Side-chain edits in a minibinder against a Rhodospirillales hydrolase

The site on this Rhodospirillales hydrolase posed a problem of mixed chemistry. Its largely helical surface set nonpolar side chains among glutamates, arginines and lysine, so a binder had to cover oily patches while accommodating charges of both signs. All structures and outcomes described here were computed, and no affinity was measured.

Target sequence: MLAMLLIFDCDGVLVDSEMIASRVLAGQLSAAGYPVTARQCRERFTGKWMTDVVNMVRAEGVDVPDDFIEVLKVKDREAFARELKPMPGVLEMVRELRHDRCVASSGPIVKMETTLGVTGLLPYFRPHLFSAAMVRRGKPEPDLFLHAANAMGREPRDCLVIEDSTAGITAARRAGMRVLGFAGASHAREVAGYQGMLMDAGAECVFDDMMRLPDLIKGV

Starting binder sequence: MLENMTKEERLEKFLEMYKELVKTYKNAKKFIKDDYKESGKKDKEEFERKLKELREEYEDGIAILYLYYTGEIFIKSNREEVAKKLGLKLD

The 91-residue minibinder met the target with two helices. Each candidate was made from, and compared with, the best design so far, called the reference.

E20I came out far ahead of the starting design in the prediction. On the binder's first helix, Glu20 had formed a salt bridge with target Arg126 but also lay near the negative charge of target Glu113. Isoleucine packed against both residues. Relief of the repulsion, along with added nonpolar surface, probably outweighed the lost salt bridge, although neighboring contacts also shifted. This candidate became the reference.

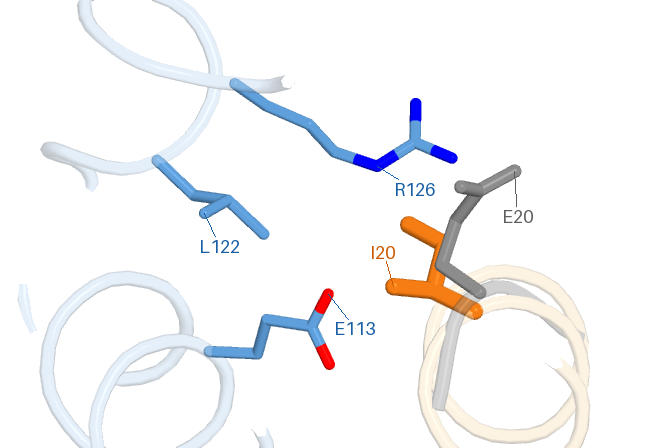
E20I is shown with the old side chain in gray, the new one in orange and target Glu113, Leu122 and Arg126 in blue. Dashes in these pictures mark polar contacts in a single prediction; the text follows the consensus of the predictions, so the two can differ.

L67E came out far behind in the prediction. Leu67, on the binder's second helix, had rested against target Glu78 and Ala81. Glutamate kept those contacts and formed a salt bridge with target Arg82, but brought its charge close to Glu78. Binder Ile20 and Thr24 also lost some packing. The new ion pair apparently did not compensate in this setting.

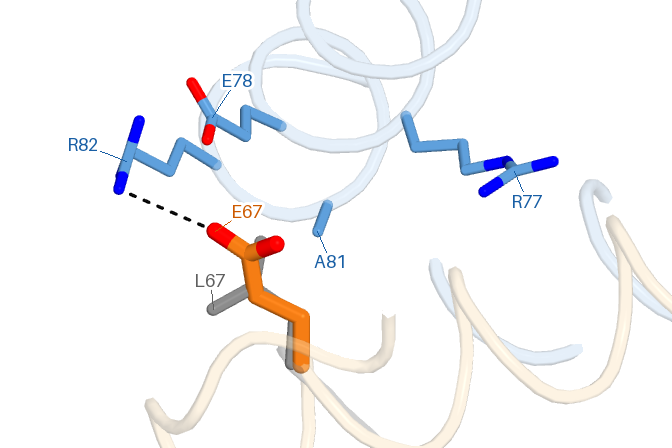
L67E is shown with target Arg77, Glu78, Ala81 and Arg82.

With F31V, the prediction stayed about level. Phe31 on the binder's first helix had leaned on target Met134, whereas the shorter valine made no lasting contact. The aromatic contact therefore seemed to contribute little, and the reference was unchanged.

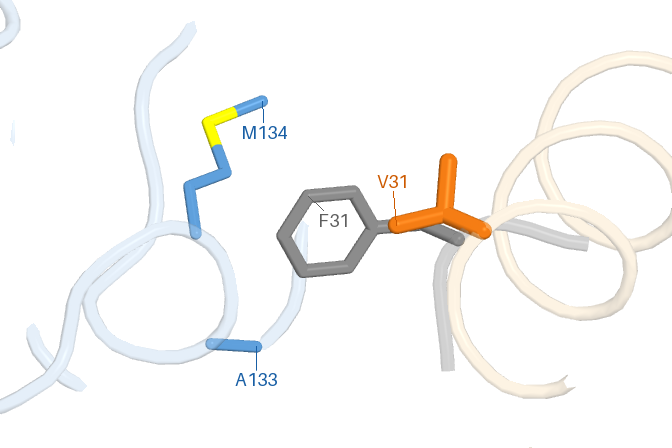
F31V is shown with target Ala133 and Met134.

E56D+L67E finished far behind the reference in the prediction. On the binder's second helix, Asp56 preserved the salt bridge that glutamate had made with target Lys73, and Glu67 again paired with target Arg82. The deficit resembled that of L67E alone, including the lost packing at binder Ile20 and Thr24. This time no close approach of like charges appeared at target Glu78, so that repulsion was unlikely to be the whole explanation.

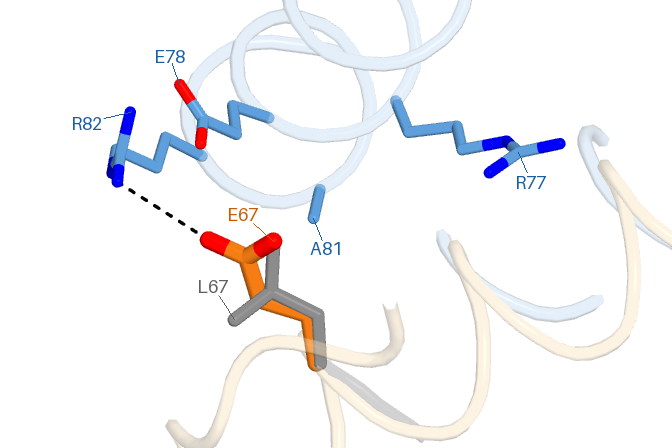
L67E from this pair is shown with target Arg77, Glu78, Ala81 and Arg82.

The prediction put L65K far behind. Leu65 on the binder's second helix had only grazed target Thr114 and Val118, yet with lysine the complex could not be modelled reliably. A charge in these largely nonpolar surroundings may have been costly to bury, or may have disturbed the binder's own packing.

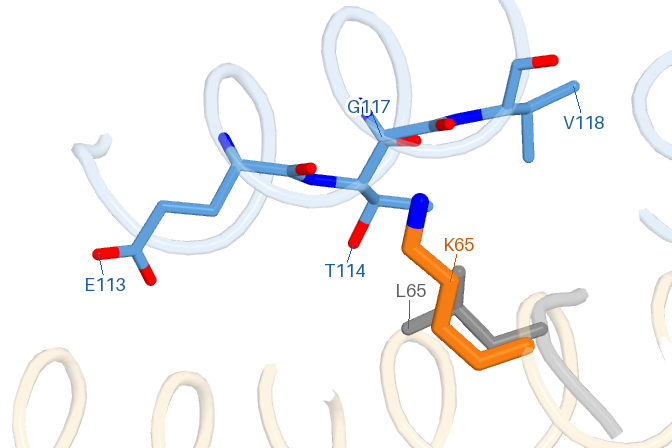
L65K is laid onto the reference pose, with target Glu113, Thr114, Gly117 and Val118.

L15K+T24S, both in the binder's first helix, came out roughly even in the prediction and was not kept. Position 15 had no persistent target contact with either residue. Serine at 24 gave up threonine's packing on target Ile109, Val110 and Glu113 but retained the hydrogen bond to Glu113, suggesting that the hydroxyl mattered more than the methyl group.

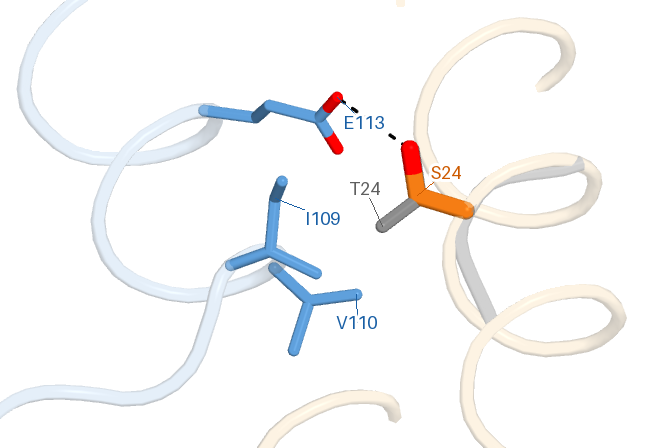
T24S is shown with target Ile109, Val110 and Glu113.

E57G+L67E came out ahead in the prediction. Glu57 on the binder's second helix had lain against target Pro108 and Lys111, whereas glycine only brushed target Val110. Glu67 again bridged to target Arg82 while sitting near Glu78. Elsewhere, binder Lys50 gained a hydrogen bond to the backbone of target Ala133 and packed against that residue.

Since L67E alone had fallen far behind on the same reference, the reversal pointed to E57G. Removing that side chain perhaps let the helix settle differently against the target. E57G was not tried alone, so whether Glu67 now helped or was merely tolerated remained open. Both edits joined E20I in the new reference.

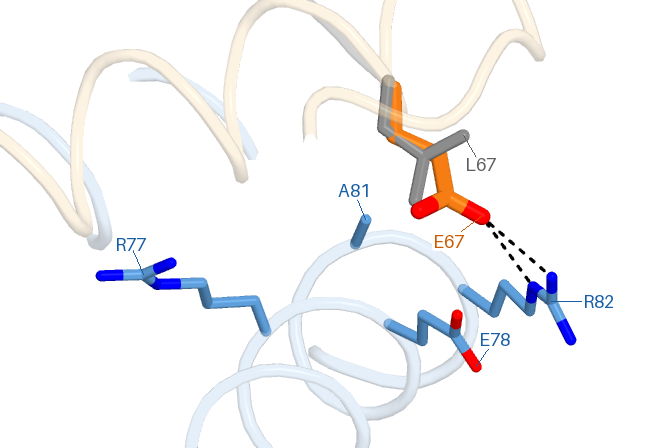
L67E from the E57G+L67E candidate is shown with target Arg77, Glu78, Ala81 and Arg82.

T24S+L88I left the prediction essentially unchanged, and the reference stood. Binder Ser24 again shed the packing on target Ile109 and Glu113 while keeping its hydrogen bond to Glu113. Position 88, in a binder loop, had no regular target contact before or after.

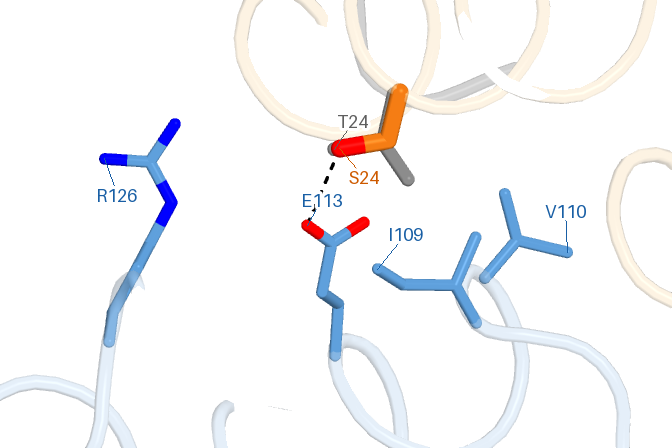
T24S is shown with target Ile109, Val110, Glu113 and Arg126.

T24K+K50I came out far behind in the prediction, with no dependable arrangement of the complex. The first edit replaced the binder's small hydroxyl partner for target Glu113 with a long, charged chain. The second removed the amine through which binder Lys50 had hydrogen-bonded to the backbone of target Ala133 and Val135. Crowding at one position or lost bonding at the other could have been responsible, and the pair did not separate them.

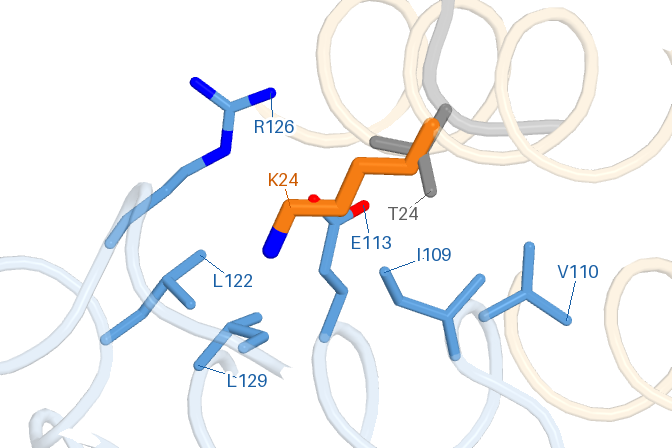
T24K is laid onto the reference pose, with target Ile109, Val110, Glu113 and Arg126 among the residues drawn.

K13A fell behind in the prediction. Neither residue at this position on the binder's first helix held a contact with the target. Elsewhere, binder Tyr58 replaced Leu54 against target Val110, and binder Asp60 gained a salt bridge with target Lys111. These changes did not clearly explain the loss.

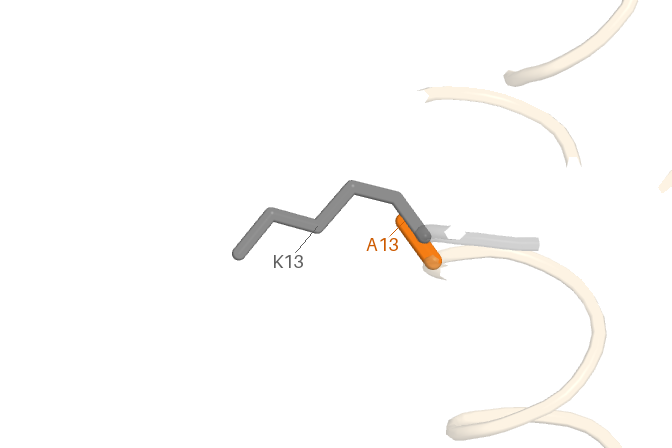
K13A is shown with no target residue close enough to be drawn.

On its own, E56D came out about level in the prediction. In this reference, binder Glu56 only skimmed target Lys73, and aspartate did likewise. The length of the acidic side chain seemed unimportant here.

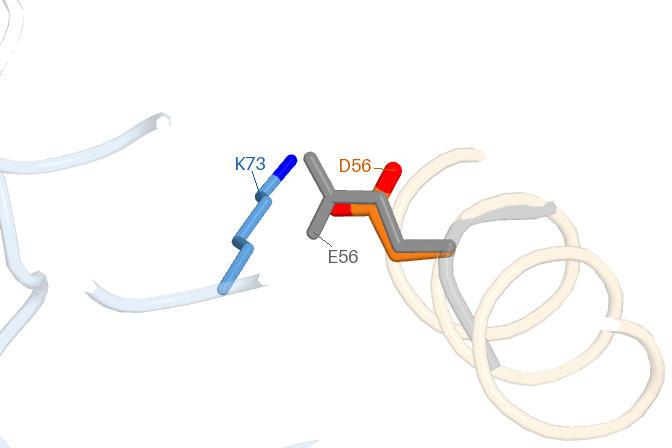
E56D is shown with target Lys73.

For K76T, the candidate came out behind in the prediction. Lys76, in a binder loop, had made glancing contact with target Glu70, which threonine lost, and binder Tyr58 again took the place of Leu54 on target Val110. A weak electrostatic attraction may have been removed, but so faint a contact was an uncertain explanation.

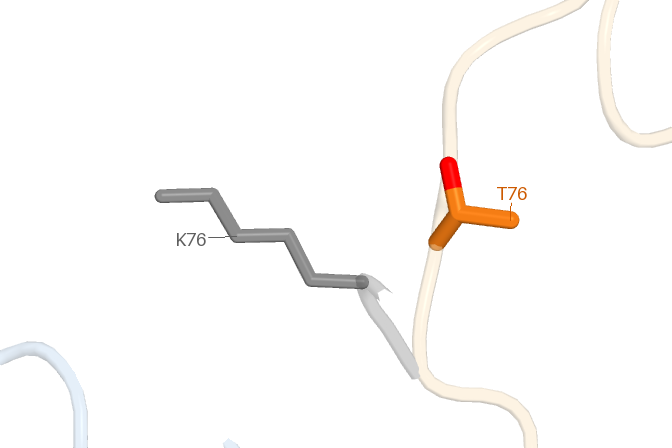
K76T is shown with the old binder laid onto the new pose and no target residue close enough to be drawn.

D60P landed far behind in the prediction. Binder Asp60 had formed a salt bridge with target Arg77, against which proline merely packed. Proline also lacks the backbone NH needed for helical hydrogen bonding, so it plausibly distorted the second helix within the interface.

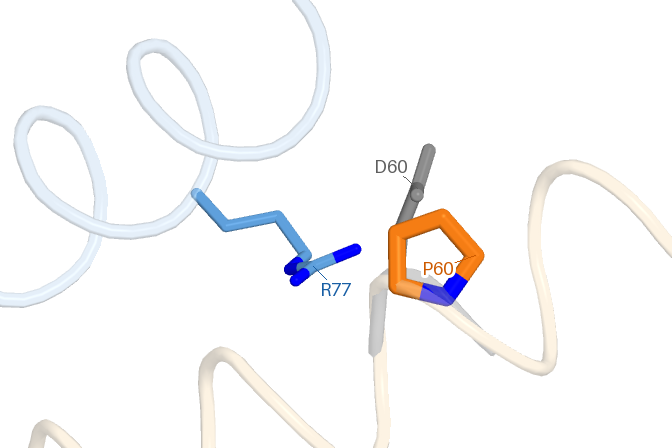
D60P is shown with target Arg77.

The prediction placed D60Y+G61T far behind, and no trustworthy docking emerged. Tyrosine replaced the binder's acidic partner for target Arg77 with a bulky ring, while threonine added a branched side chain where binder Gly61 had just reached target Thr114. The second helix may have been too crowded to seat, though neither edit could be blamed individually.

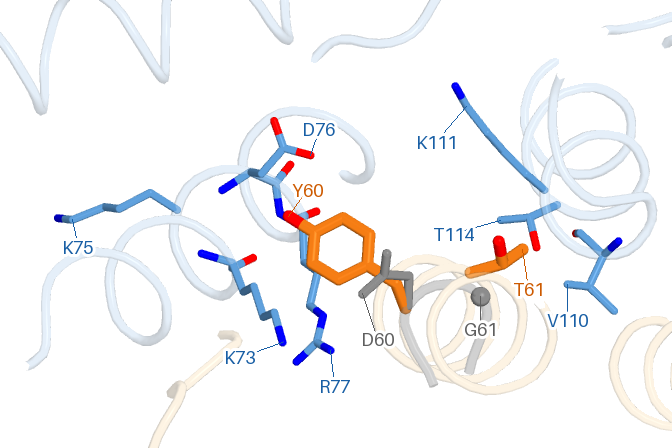
D60Y+G61T is laid onto the reference pose, with target Lys73, Arg77, Val110, Lys111 and Thr114 among the residues drawn.

E53K came out on a par with the reference in the prediction. Glu53 on the binder's second helix had packed against target Trp49, and lysine lay against target Pro108 instead. Neither formed a salt bridge, which may explain why reversing the charge mattered so little.

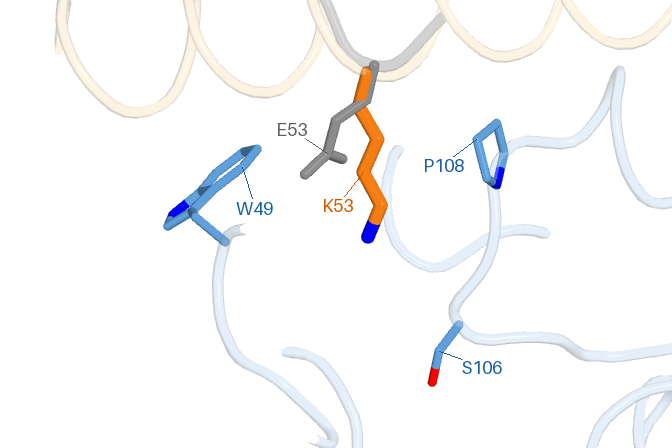
E53K is shown with target Trp49, Ser106 and Pro108.

K7P+E56D made no appreciable difference to the prediction. Position 7, early in the binder's first helix, stayed clear of the target, and binder Asp56 lost only a marginal contact with target Lys73. Proline was presumably easier to accommodate near the start of a helix.

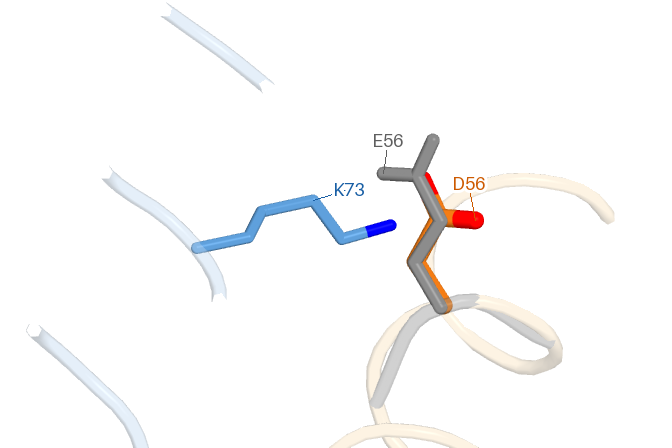
E56D from this pair is shown with target Lys73.

D60G came out about even in the prediction and was not carried forward. Glycine gave up the salt bridge and scarcely reached target Arg77, while binder Glu67 shifted from target Glu78 toward Arg82. The bridge at position 60 thus appeared dispensable, making backbone strain or bulk the likelier cause of the earlier losses there.

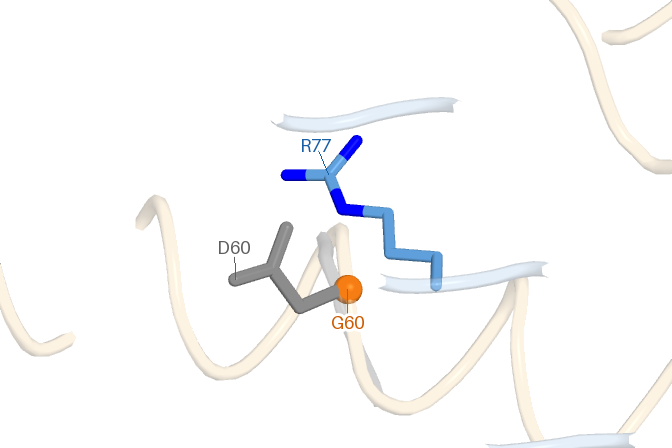
D60G is shown with target Arg77.

The best design overall carried E20I+E57G+L67E. It came out far ahead of the starting design in the prediction, with a confidently modelled interface.

Final binder sequence: MLENMTKEERLEKFLEMYKILVKTYKNAKKFIKDDYKESGKKDKEEFERKLKELREGYEDGIAILYEYYTGEIFIKSNREEVAKKLGLKLD

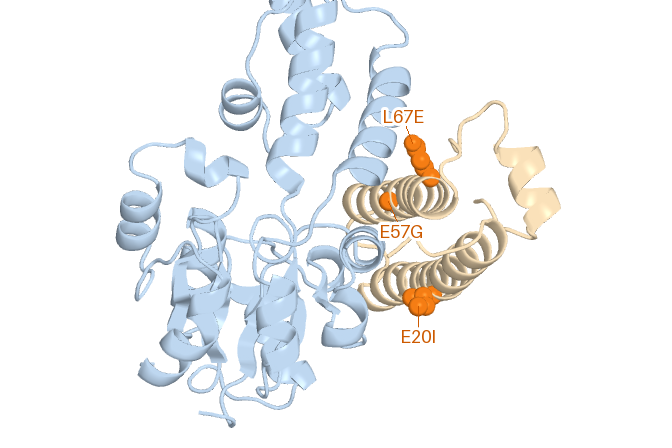
The final complex is shown with the target in pale blue, the binder in pale orange and the side chains that differ from the start as orange spheres.

The predictions favored nonpolar packing supported by a few well-placed hydrogen bonds. On the binder's first helix, they preferred isoleucine to glutamate at position 20, near target Glu113 and Arg126, and accepted threonine or serine at 24 as a partner for Glu113. On the second helix, the best design had Lys50 bonding to the target backbone at Ala133 and Val135, glycine at 57 and 61, and leucine at 65. Binder Met17, Leu21, Ile64 and Tyr68 covered the surface around target Leu122, Val110, Phe80 and Val118, respectively, although none of the four was edited.

The predictions disfavored lysine at binder position 65, proline at 60, added bulk at 60 and 61 together, and T24K+K50I. They also favored keeping binder Lys13 and Lys76, for unclear reasons. Salt bridges were a poor guide on this target: those to Arg126 and Arg77 could be given up, and binder Glu67, which paired with target Arg82, was favored only in the company of Gly57.